# Minibinder substitutions against a HicB-like antitoxin

Target: HicB-like antitoxin of toxin-antitoxin system domain-containing protein, from Bacteria (possibly one domain of it): MPSYIGIIHKDTGSDYGVSFPDFPGCITVGSTLDEAGRMAQEALALHVTGMREDGEAIPAPMPLDEARAHEFAQDAAAFIVVALPDEAPKYVRISITVPEDALARIDSYSKAHGIPRSTFLVQAATRAMQAGA

Starting minibinder: LEKLIRQALKALPKAKTFEFAQVIVANILFVLSKISSEELKKELIRELAEAIVRIPSKEVAKETGEASADMLSGDPELRELFIKYMEIFAKRRQ

This is the structural model for those sequences.
Amino acid sequence: MPSYIGIIHKDTGSDYGVSFPDFPGCITVGSTLDEAGRMAQEALALHVTGMREDGEAIPAPMPLDEARAHEFAQDAAAFIVVALPDEAPKYVRISITVPEDALARIDSYSKAHGIPRSTFLVQAATRAMQAGA
Amino acid sequence: LEKLIRQALKALPKAKTFEFAQVIVANILFVLSKISSEELKKELIRELAEAIVRIPSKEVAKETGEASADMLSGDPELRELFIKYMEIFAKRRQ
């Protein structure tokens, strides 16, 4: 299970941004350092899954000295070590039909809480299934 | 945050499948949702549309544009702007 360097970006008053020099395009954000770390783990796993769908080879982790010299690290506040899990989650695209007013309420809630529609739907369904048990 | 989004936008045209392009776009839109400046969001939406049209596969670019518009359903103004730019840039590519 390889581990990759994540770069923490933080300006005064901003959220914690995360980038990966080994994976251009793999980015995320968290409102606290703890959240940024969790989001970095999820973003890395998802990005690698997408790369495998493209048939791309997963690069070997660059050493810390190389990551520190990388252009992404120019304004780095910190560096973290993020493990790539042995099993990345498999994501499936689906199409659903929903009432128009229900979709509007779902989207309003998702926007107010800063989460994607799909994330909200999965969380809500998961909670409902657990409560019904 | 805009710097991270612009880095990701440069990677987006390298995607060969809809699945990978969608991953990159979802992360871009998640980070964009944390930006407070509406003017900057509009600028980044234009840049997103341009990057998607530059995806080499026209089929992947079309599918990615449609999925991106769906992800923007919670912000009708940004969604409308995105669709407008997708049409403009797709025409210029022809």

Structures and outcomes alike are computed here; none of the binding was measured.

## A to M at position 15, K to Y at position 34

Both substitutions were made in the starting design. The binder's A15, in a loop, only grazed the target's D54. K34, on helix 2, lay against the target's V29.

The modelled interface deteriorated. Y34 gained contacts with the target's D15, V29 and K111 and a hydrogen bond to E35, but M15 found no lasting partner. Nearby, K16 lost its contacts with D54, and T17 lost its backbone hydrogen bond there. The bulkier M15 may have disturbed this loop, though the pair was not separated. The starting design stayed the best design so far.

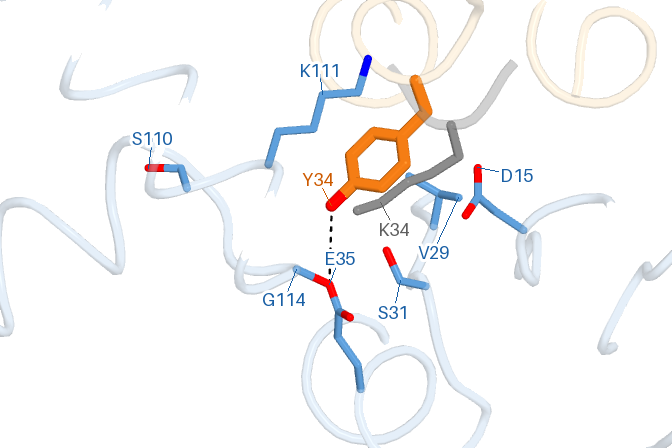
K to Y at position 34 near the target's D15, V29, K111 and E35, with the old side chain gray, the new one orange and the target blue. Dashes in these pictures mark polar contacts in a single prediction; the text counts only contacts that most of the models share.

## L to Q at position 1, K to D at position 16

The binder's L1, in the loop before helix 1, rested on the target's V29. K16, in the loop before helix 2, touched D54 and gave it a backbone hydrogen bond.

This mutant was less likely to bind, by the model. Q1 kept V29 and its side chain added hydrogen bonds to S14 and to the backbone of D15. D16 lost the D54 contacts and sat near the target's E56. Repulsion between these acids is a likely reason, though Q1 may have contributed. Neither substitution was kept.

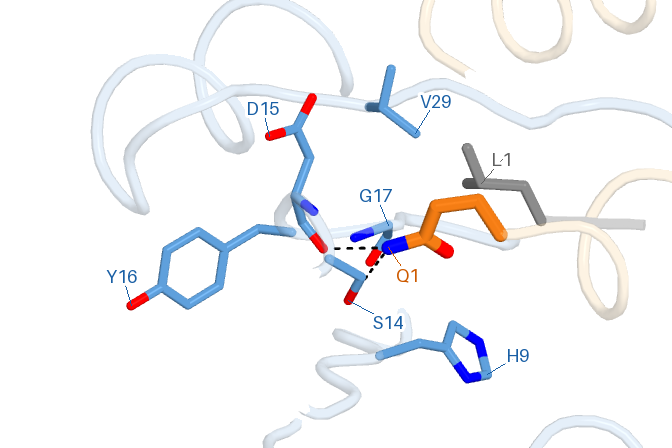
L to Q at position 1 near the target's S14, D15 and V29.

## L to Y at position 1, I to T at position 28, V to L at position 31

L1 again met V29. On helix 2, I28 grazed the target's I27, while V31 lay along the strand residues I27, T28 and V29.

Predicted affinity decreased sharply. The model could not place this mutant reliably on the target, so there are no new contacts to interpret and no way to divide the blame. The starting design remained the reference.

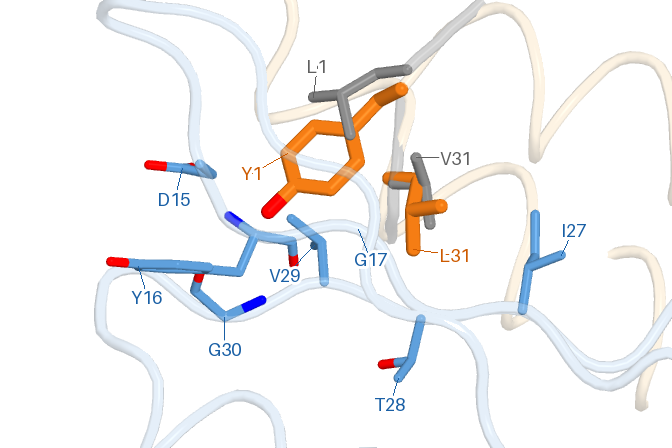
L to Y at position 1 and V to L at position 31, laid onto the earlier pose near the target's I27, T28 and V29.

## L to W at position 1, F to W at position 20

This mutant placed a large aromatic residue at each site. L1 touched V29, and F20, on helix 2, sat among the target's H47, G50, M51 and D54.

The pair was predicted to destabilize the complex strongly. Again the placement was too uncertain to read contacts from. The extra size of tryptophan may have been hard to fit, but the model doesn't show which site mattered. Both substitutions were dropped.

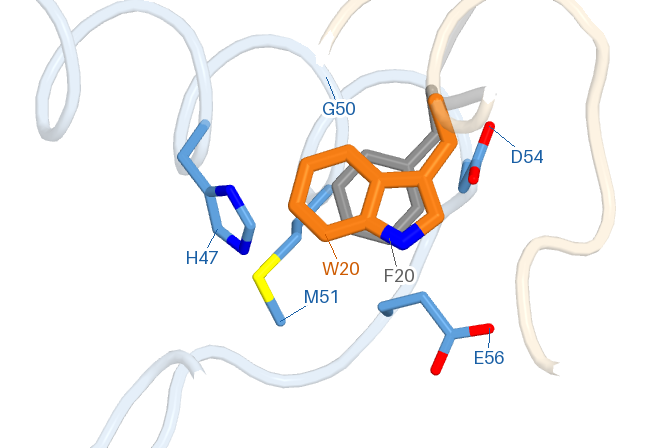
F to W at position 20 near the target's H47, G50, M51 and D54.

## L to K at position 1, A to I at position 8, S to G at position 33

L1 met V29. A8, on helix 1, fitted against the target's G25 and I27, and S33, on helix 2, grazed G114.

The modelled interface was far worse, and the binder had no dependable position on the target. I8 is much larger than alanine and K1 exchanges a greasy side chain for a charged one; either could have hurt, but this is only a guess. The starting design was still the best design so far.

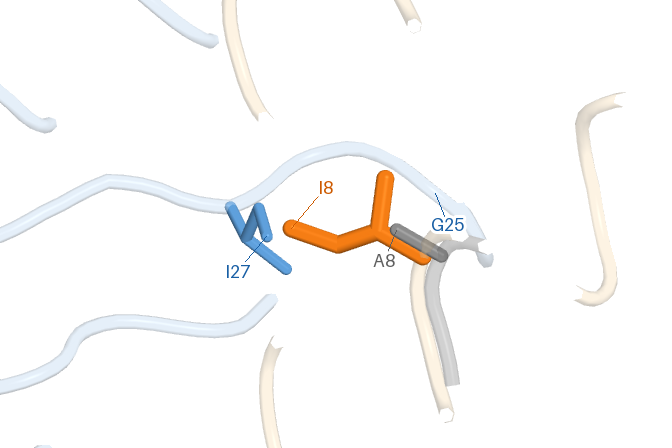
A to I at position 8, laid onto the earlier pose near the target's G25 and I27.

## F to L at position 30, S to Y at position 33

Both sites are on helix 2. F30 lay against the target's V29 and M39; S33 made only slight contact with G114.

The modelled interface improved, and both substitutions were carried forward. L30 now met the target's P116 and T119, while Y33 covered G114, I115 and P116. Elsewhere, Q22, V23 and A26 reached the target's Y91, and A11 lost P24. The added nonpolar contact probably helped, but the pair can't be split.

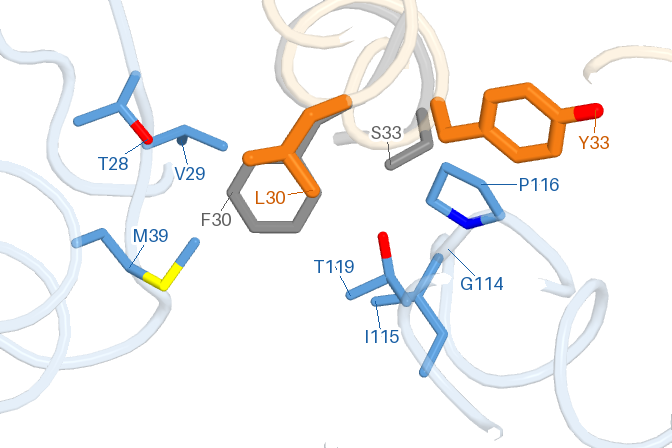
F to L at position 30 and S to Y at position 33 near the target's V29, M39, G114, I115, P116 and T119.

## A to E at position 11, E to F at position 19

In the new best design, A11 on helix 1 skimmed the target's P24 and G25. E19, at the start of helix 2, touched the target's E53, another acid.

Predicted affinity was about unchanged. E11 made fuller contact with P24 and G25. F19 removed the like-charge pairing and spread over T49, G50, E53, K90 and Y91, while A26 lost Y91. The contacts don't show why these gains brought no net benefit. The mutant was not adopted.

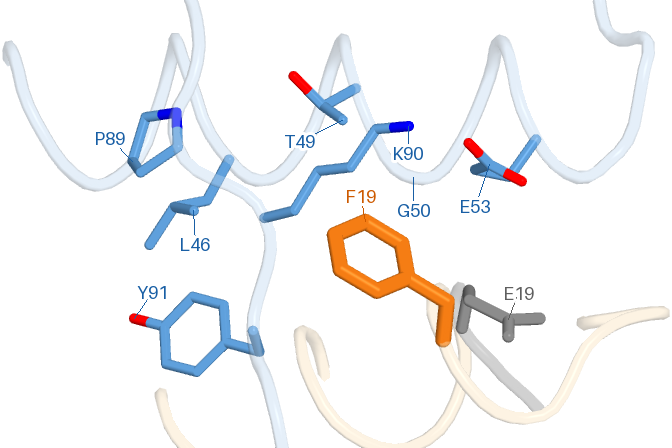
E to F at position 19 near the target's T49, G50, E53, K90 and Y91.

## Q to G at position 7, D to A at position 70

Q7, on helix 1, rested on the target's F72. D70, on helix 4, formed a salt bridge with the target's R93.

By the model, this mutant was less likely to bind. G7 had no side chain with which to hold F72, and A70 could not keep the salt bridge. The binder also shifted: K34 gained a salt bridge with D15, while Q22, V23 and A26 lost Y91. Losing two side-chain anchors is a plausible reason. The best design so far was unchanged.

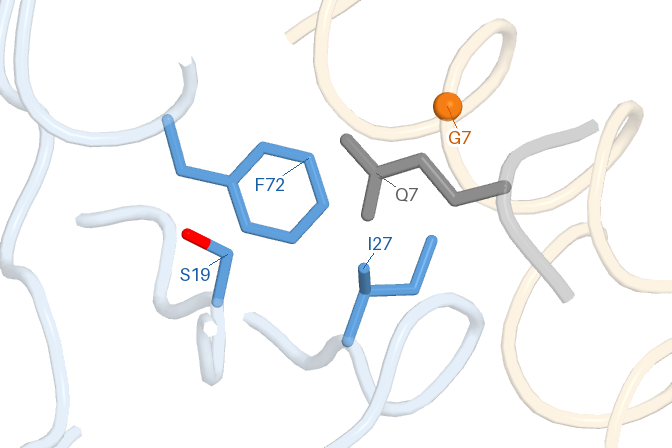
Q to G at position 7 near the target's F72.

## V to L at position 23, I to N at position 28, L to W at position 30

All three sites are on helix 2. V23 touched the target's L46 and Y91, I28 grazed I27, and L30 met P116 and T119.

The combination was predicted to destabilize the complex severely. No reliable placement remained, so the contacts can't identify the cause. Polar N28 and bulky W30 are both suspects, no more than that. All three were discarded.

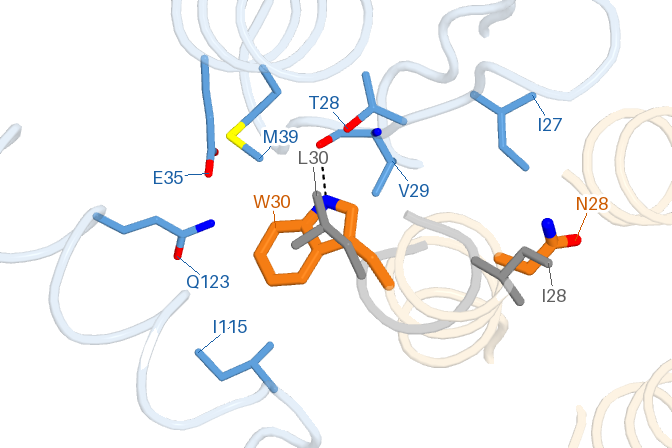
I to N at position 28 and L to W at position 30 near the target's I27, T28, V29 and M39.

## F to H at position 20, S to E at position 73

F20 still sat among H47, G50, M51 and D54. S73, in a loop, lightly touched the target's R117.

There was no real change in predicted affinity. H20 kept all of F20's neighbours and added hydrogen bonds to H47 and D54; E73 formed a salt bridge with R117, and I24 reached H47. Histidine, both aromatic and polar, appears to suit this mixed pocket, but the model gave no net credit for it here. Neither substitution was carried forward.

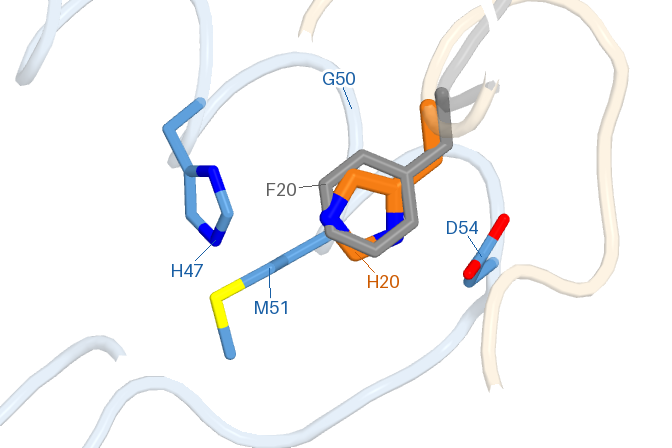
F to H at position 20 near the target's H47, G50, M51 and D54.

## E to D at position 66, G to H at position 74

E66, on helix 4, had no lasting contact with the target. G74, in a loop, skimmed the target's D107 and R117.

The modelled interface deteriorated. D66 still had no partner, while H74 settled against D107. K34 gained a salt bridge with D15, but Q22, V23 and A26 lost Y91. Those losses accompany the decline without explaining how it arose. The best design so far stood.

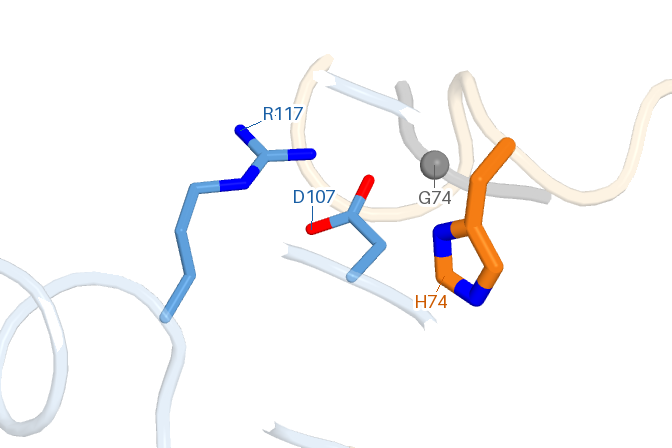
G to H at position 74 near the target's D107 and R117.

## T to L at position 17, A to L at position 26

T17, in the loop leading into helix 2, held D54 through both a backbone and a side-chain hydrogen bond. A26, on helix 2, touched the target's Y91.

Predicted affinity decreased. L17 kept the backbone bond but, being nonpolar, could not make the side-chain one. L26 stayed on Y91, while Q22 and V23 left it and E19 lost E53. The missing side-chain bond is a reasonable partial explanation. Neither leucine was retained.

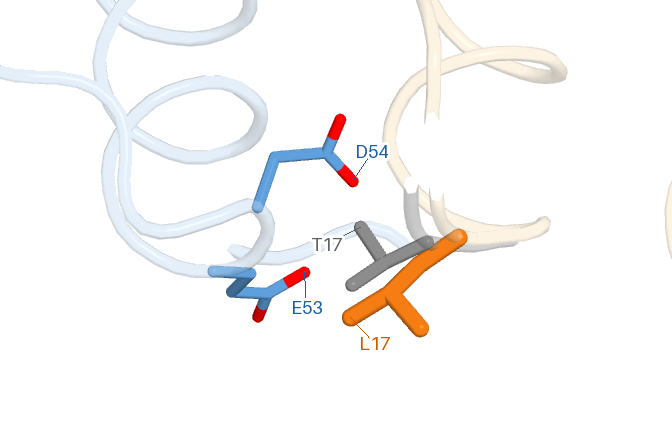
T to L at position 17 near the target's E53 and D54.

## F to Y at position 20, E to K at position 63

F20 filled the same pocket of H47, G50, M51 and D54. E63, on helix 4, had no lasting target contact.

The model judged this mutant less likely to bind. Y20 preserved the pocket contacts and added a hydrogen bond to H47, and K63 remained without a partner. Q22, V23 and A26 lost Y91. Nothing at either substituted site clearly accounts for the result. The earlier best was retained.

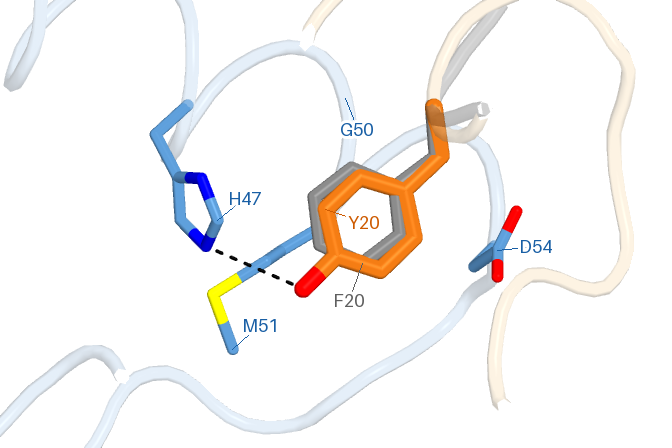
F to Y at position 20 near the target's H47, G50, M51 and D54.

## L to M at position 1, Y to S at position 33

L1 now grazed the target's G17 and V29. Y33, introduced earlier, covered G114, I115 and P116; this substitution restored the starting serine.

This mutant was predicted to stabilize the complex, and it became the best design so far, with M1 and S33 carried forward alongside L30. M1 made firmer contact with D15, G17 and V29. S33 gave up the tyrosine's contacts, and Q22 and V23 lost Y91. Methionine's long, nonpolar side chain may suit this edge, though the two changes came together.

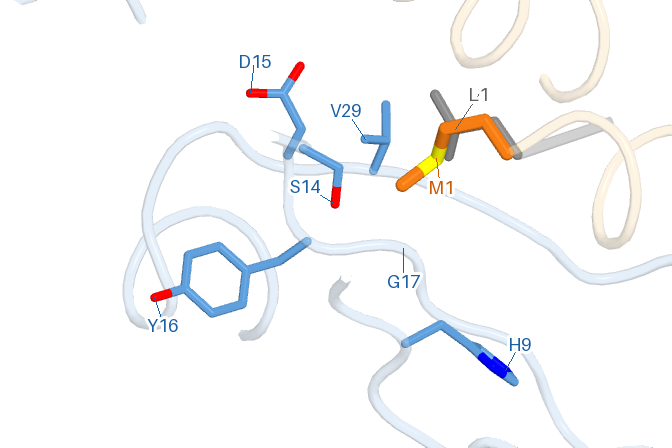
L to M at position 1 near the target's D15, G17 and V29.

## I to L at position 5, E to F at position 19, F to H at position 20

I5, on helix 1, grazed the target's I27. E19 again sat beside acidic E53, and F20 occupied its usual pocket.

The modelled interface improved again, and all three substitutions were kept. L5 still only grazed I27. F19 covered T49, G50 and E53, while H20 held the old pocket and gained a hydrogen bond to D54. N27's side chain bonded to the backbone of the target's I27; K16 lost a salt bridge with E56. Relief of the E19–E53 repulsion may have contributed, but the trio was not dissected.

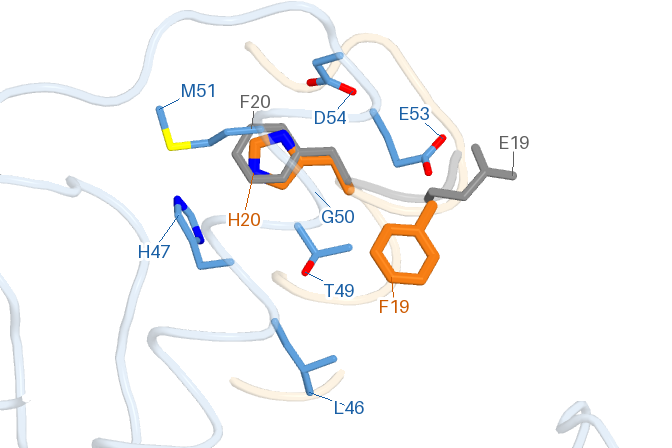
E to F at position 19 and F to H at position 20 near the target's H47, T49, G50, M51, E53 and D54.

## A to L at position 15, K to I at position 16, S to E at position 73

A15 grazed D54, K16 touched it and gave it a backbone hydrogen bond, and S73 had no lasting target contact.

Predicted affinity dropped heavily. Yet L15 and I16 kept the old contacts, E73 found no partner, and L4 even gained S19. The contacts therefore don't explain the size of the fall; losing lysine's positive charge near D54 and E56 is one possible factor. The previous best was kept.

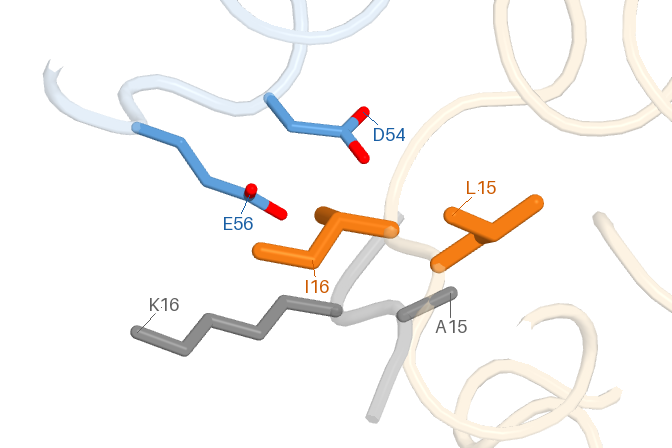
A to L at position 15 and K to I at position 16 near the target's D54 and E56.

## L to V at position 4, I to L at position 24, V to I at position 31

L4, on helix 1, nestled against the target's H9, G17 and I27. On helix 2, I24 touched H47 and V31 lined I27, T28 and V29.

The modelled interface became far worse. V4 moved to S19, I27 and F72, L24 swapped H47 for G25, and I31 kept its neighbours. The whole pose shifted: M1 left D15 and V29 for H9, and A8 lost I27. Shorter V4 may have filled its site less well, but the shift can't be pinned on one residue. None of these substitutions was adopted.

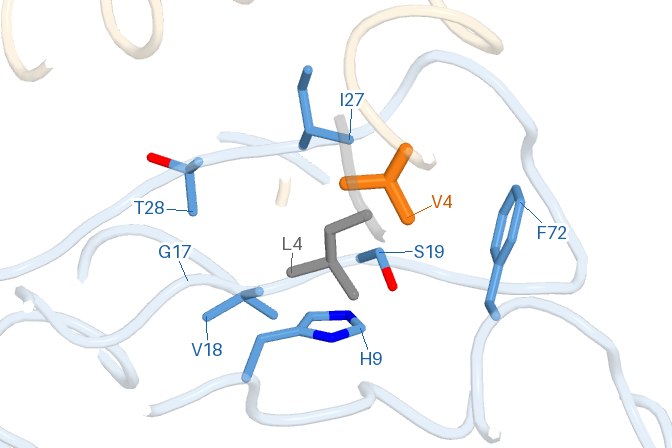
L to V at position 4 near the target's H9, G17, S19, I27 and F72.

## A to R at position 8, V to L at position 31, K to I at position 34

A8 fitted against G25 and I27, V31 lay along I27, T28 and V29, and K34 touched D15 and V29.

The model predicted a large loss of affinity and gave no trustworthy placement. A long, charged arginine is an unlikely fit where alanine sat close to the target, but the other substitutions may share the blame. The best design so far did not change.

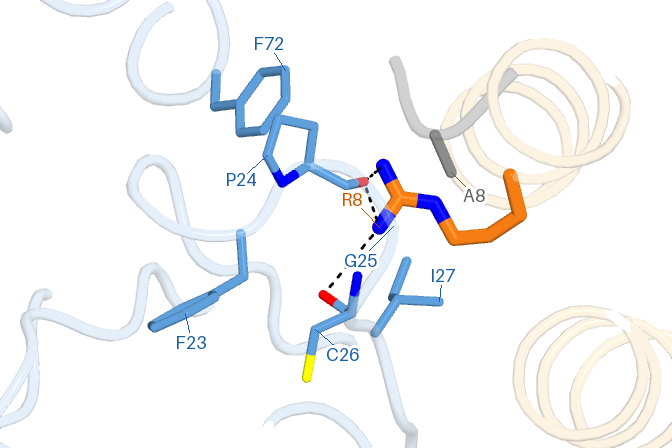
A to R at position 8 near the target's G25 and I27.

## T to H at position 17, F to L at position 19

T17 held D54 through its backbone and side chain. F19 covered T49, G50 and E53.

The pair was predicted to destabilize the complex badly. H17 kept bonds to D54 and added contact with E53, but L19 retained only E53. K16 lost its contact with D54, M1 lost G17, and L4 exchanged H9 for S19. The smaller, non-aromatic L19 covering less surface is a likely contributor. Both were rejected.

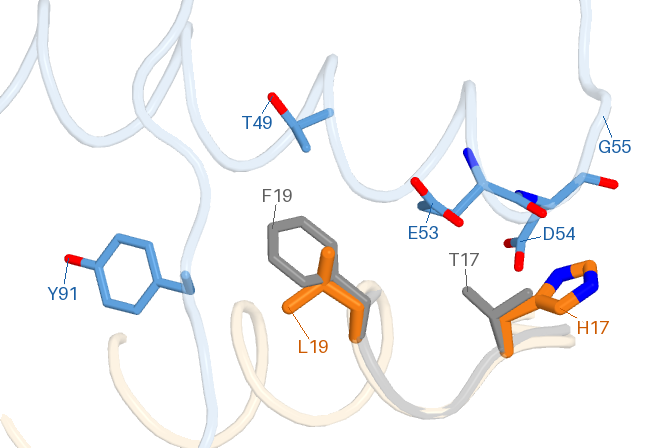
T to H at position 17 and F to L at position 19 near the target's T49, E53 and D54.

## The best design overall

The overall best was the mutant that brought in L5, F19 and H20, on top of M1 and L30. Its modelled interface was far better than the starting design's.

Final minibinder: MEKLLRQALKALPKAKTFFHAQVIVANILLVLSKISSEELKKELIRELAEAIVRIPSKEVAKETGEASADMLSGDPELRELFIKYMEIFAKRRQ

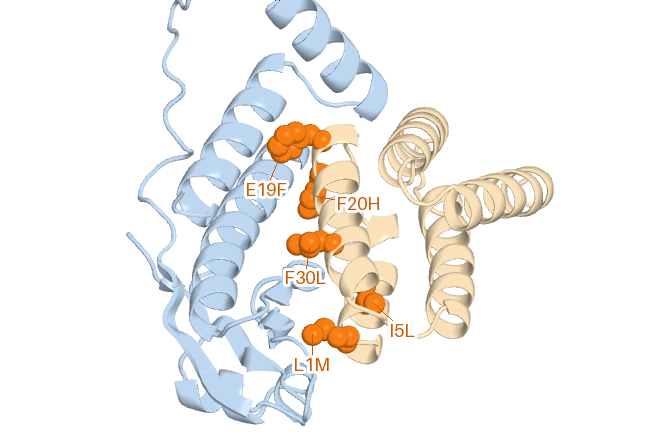
The whole final complex, with the target pale blue, the binder pale orange and the side chains that differ from the start as orange spheres.

## What this target wants from a binder

The predictions favor a nonpolar strip along the target's G17 and I27 to V29. L4, A8, V31 and L30 supply it, with M1 at its edge. Position 8 seems to need a small residue, since isoleucine and arginine both came with large losses. Position 31 seems to prefer valine; leucine and isoleucine fared badly, though always in company. At position 1, methionine came with a gain, while Q, K, Y and W came with losses.

Around the target's H47 to D54, the predictions favor an aromatic residue at 19 and histidine at 20. Each was neutral in an earlier pairing and part of a gain when they were combined. Tryptophan and tyrosine at 20 both accompanied losses.

Near D54 and E56, they favor lysine at 16 and threonine at 17. Added acid is best avoided there, and so is replacing threonine with leucine. Q7 against F72 and K3, in a salt bridge with D75, complete the modelled contact; K3 was never varied. Most substitutions were tested in groups, so these preferences are leads, not settled rules.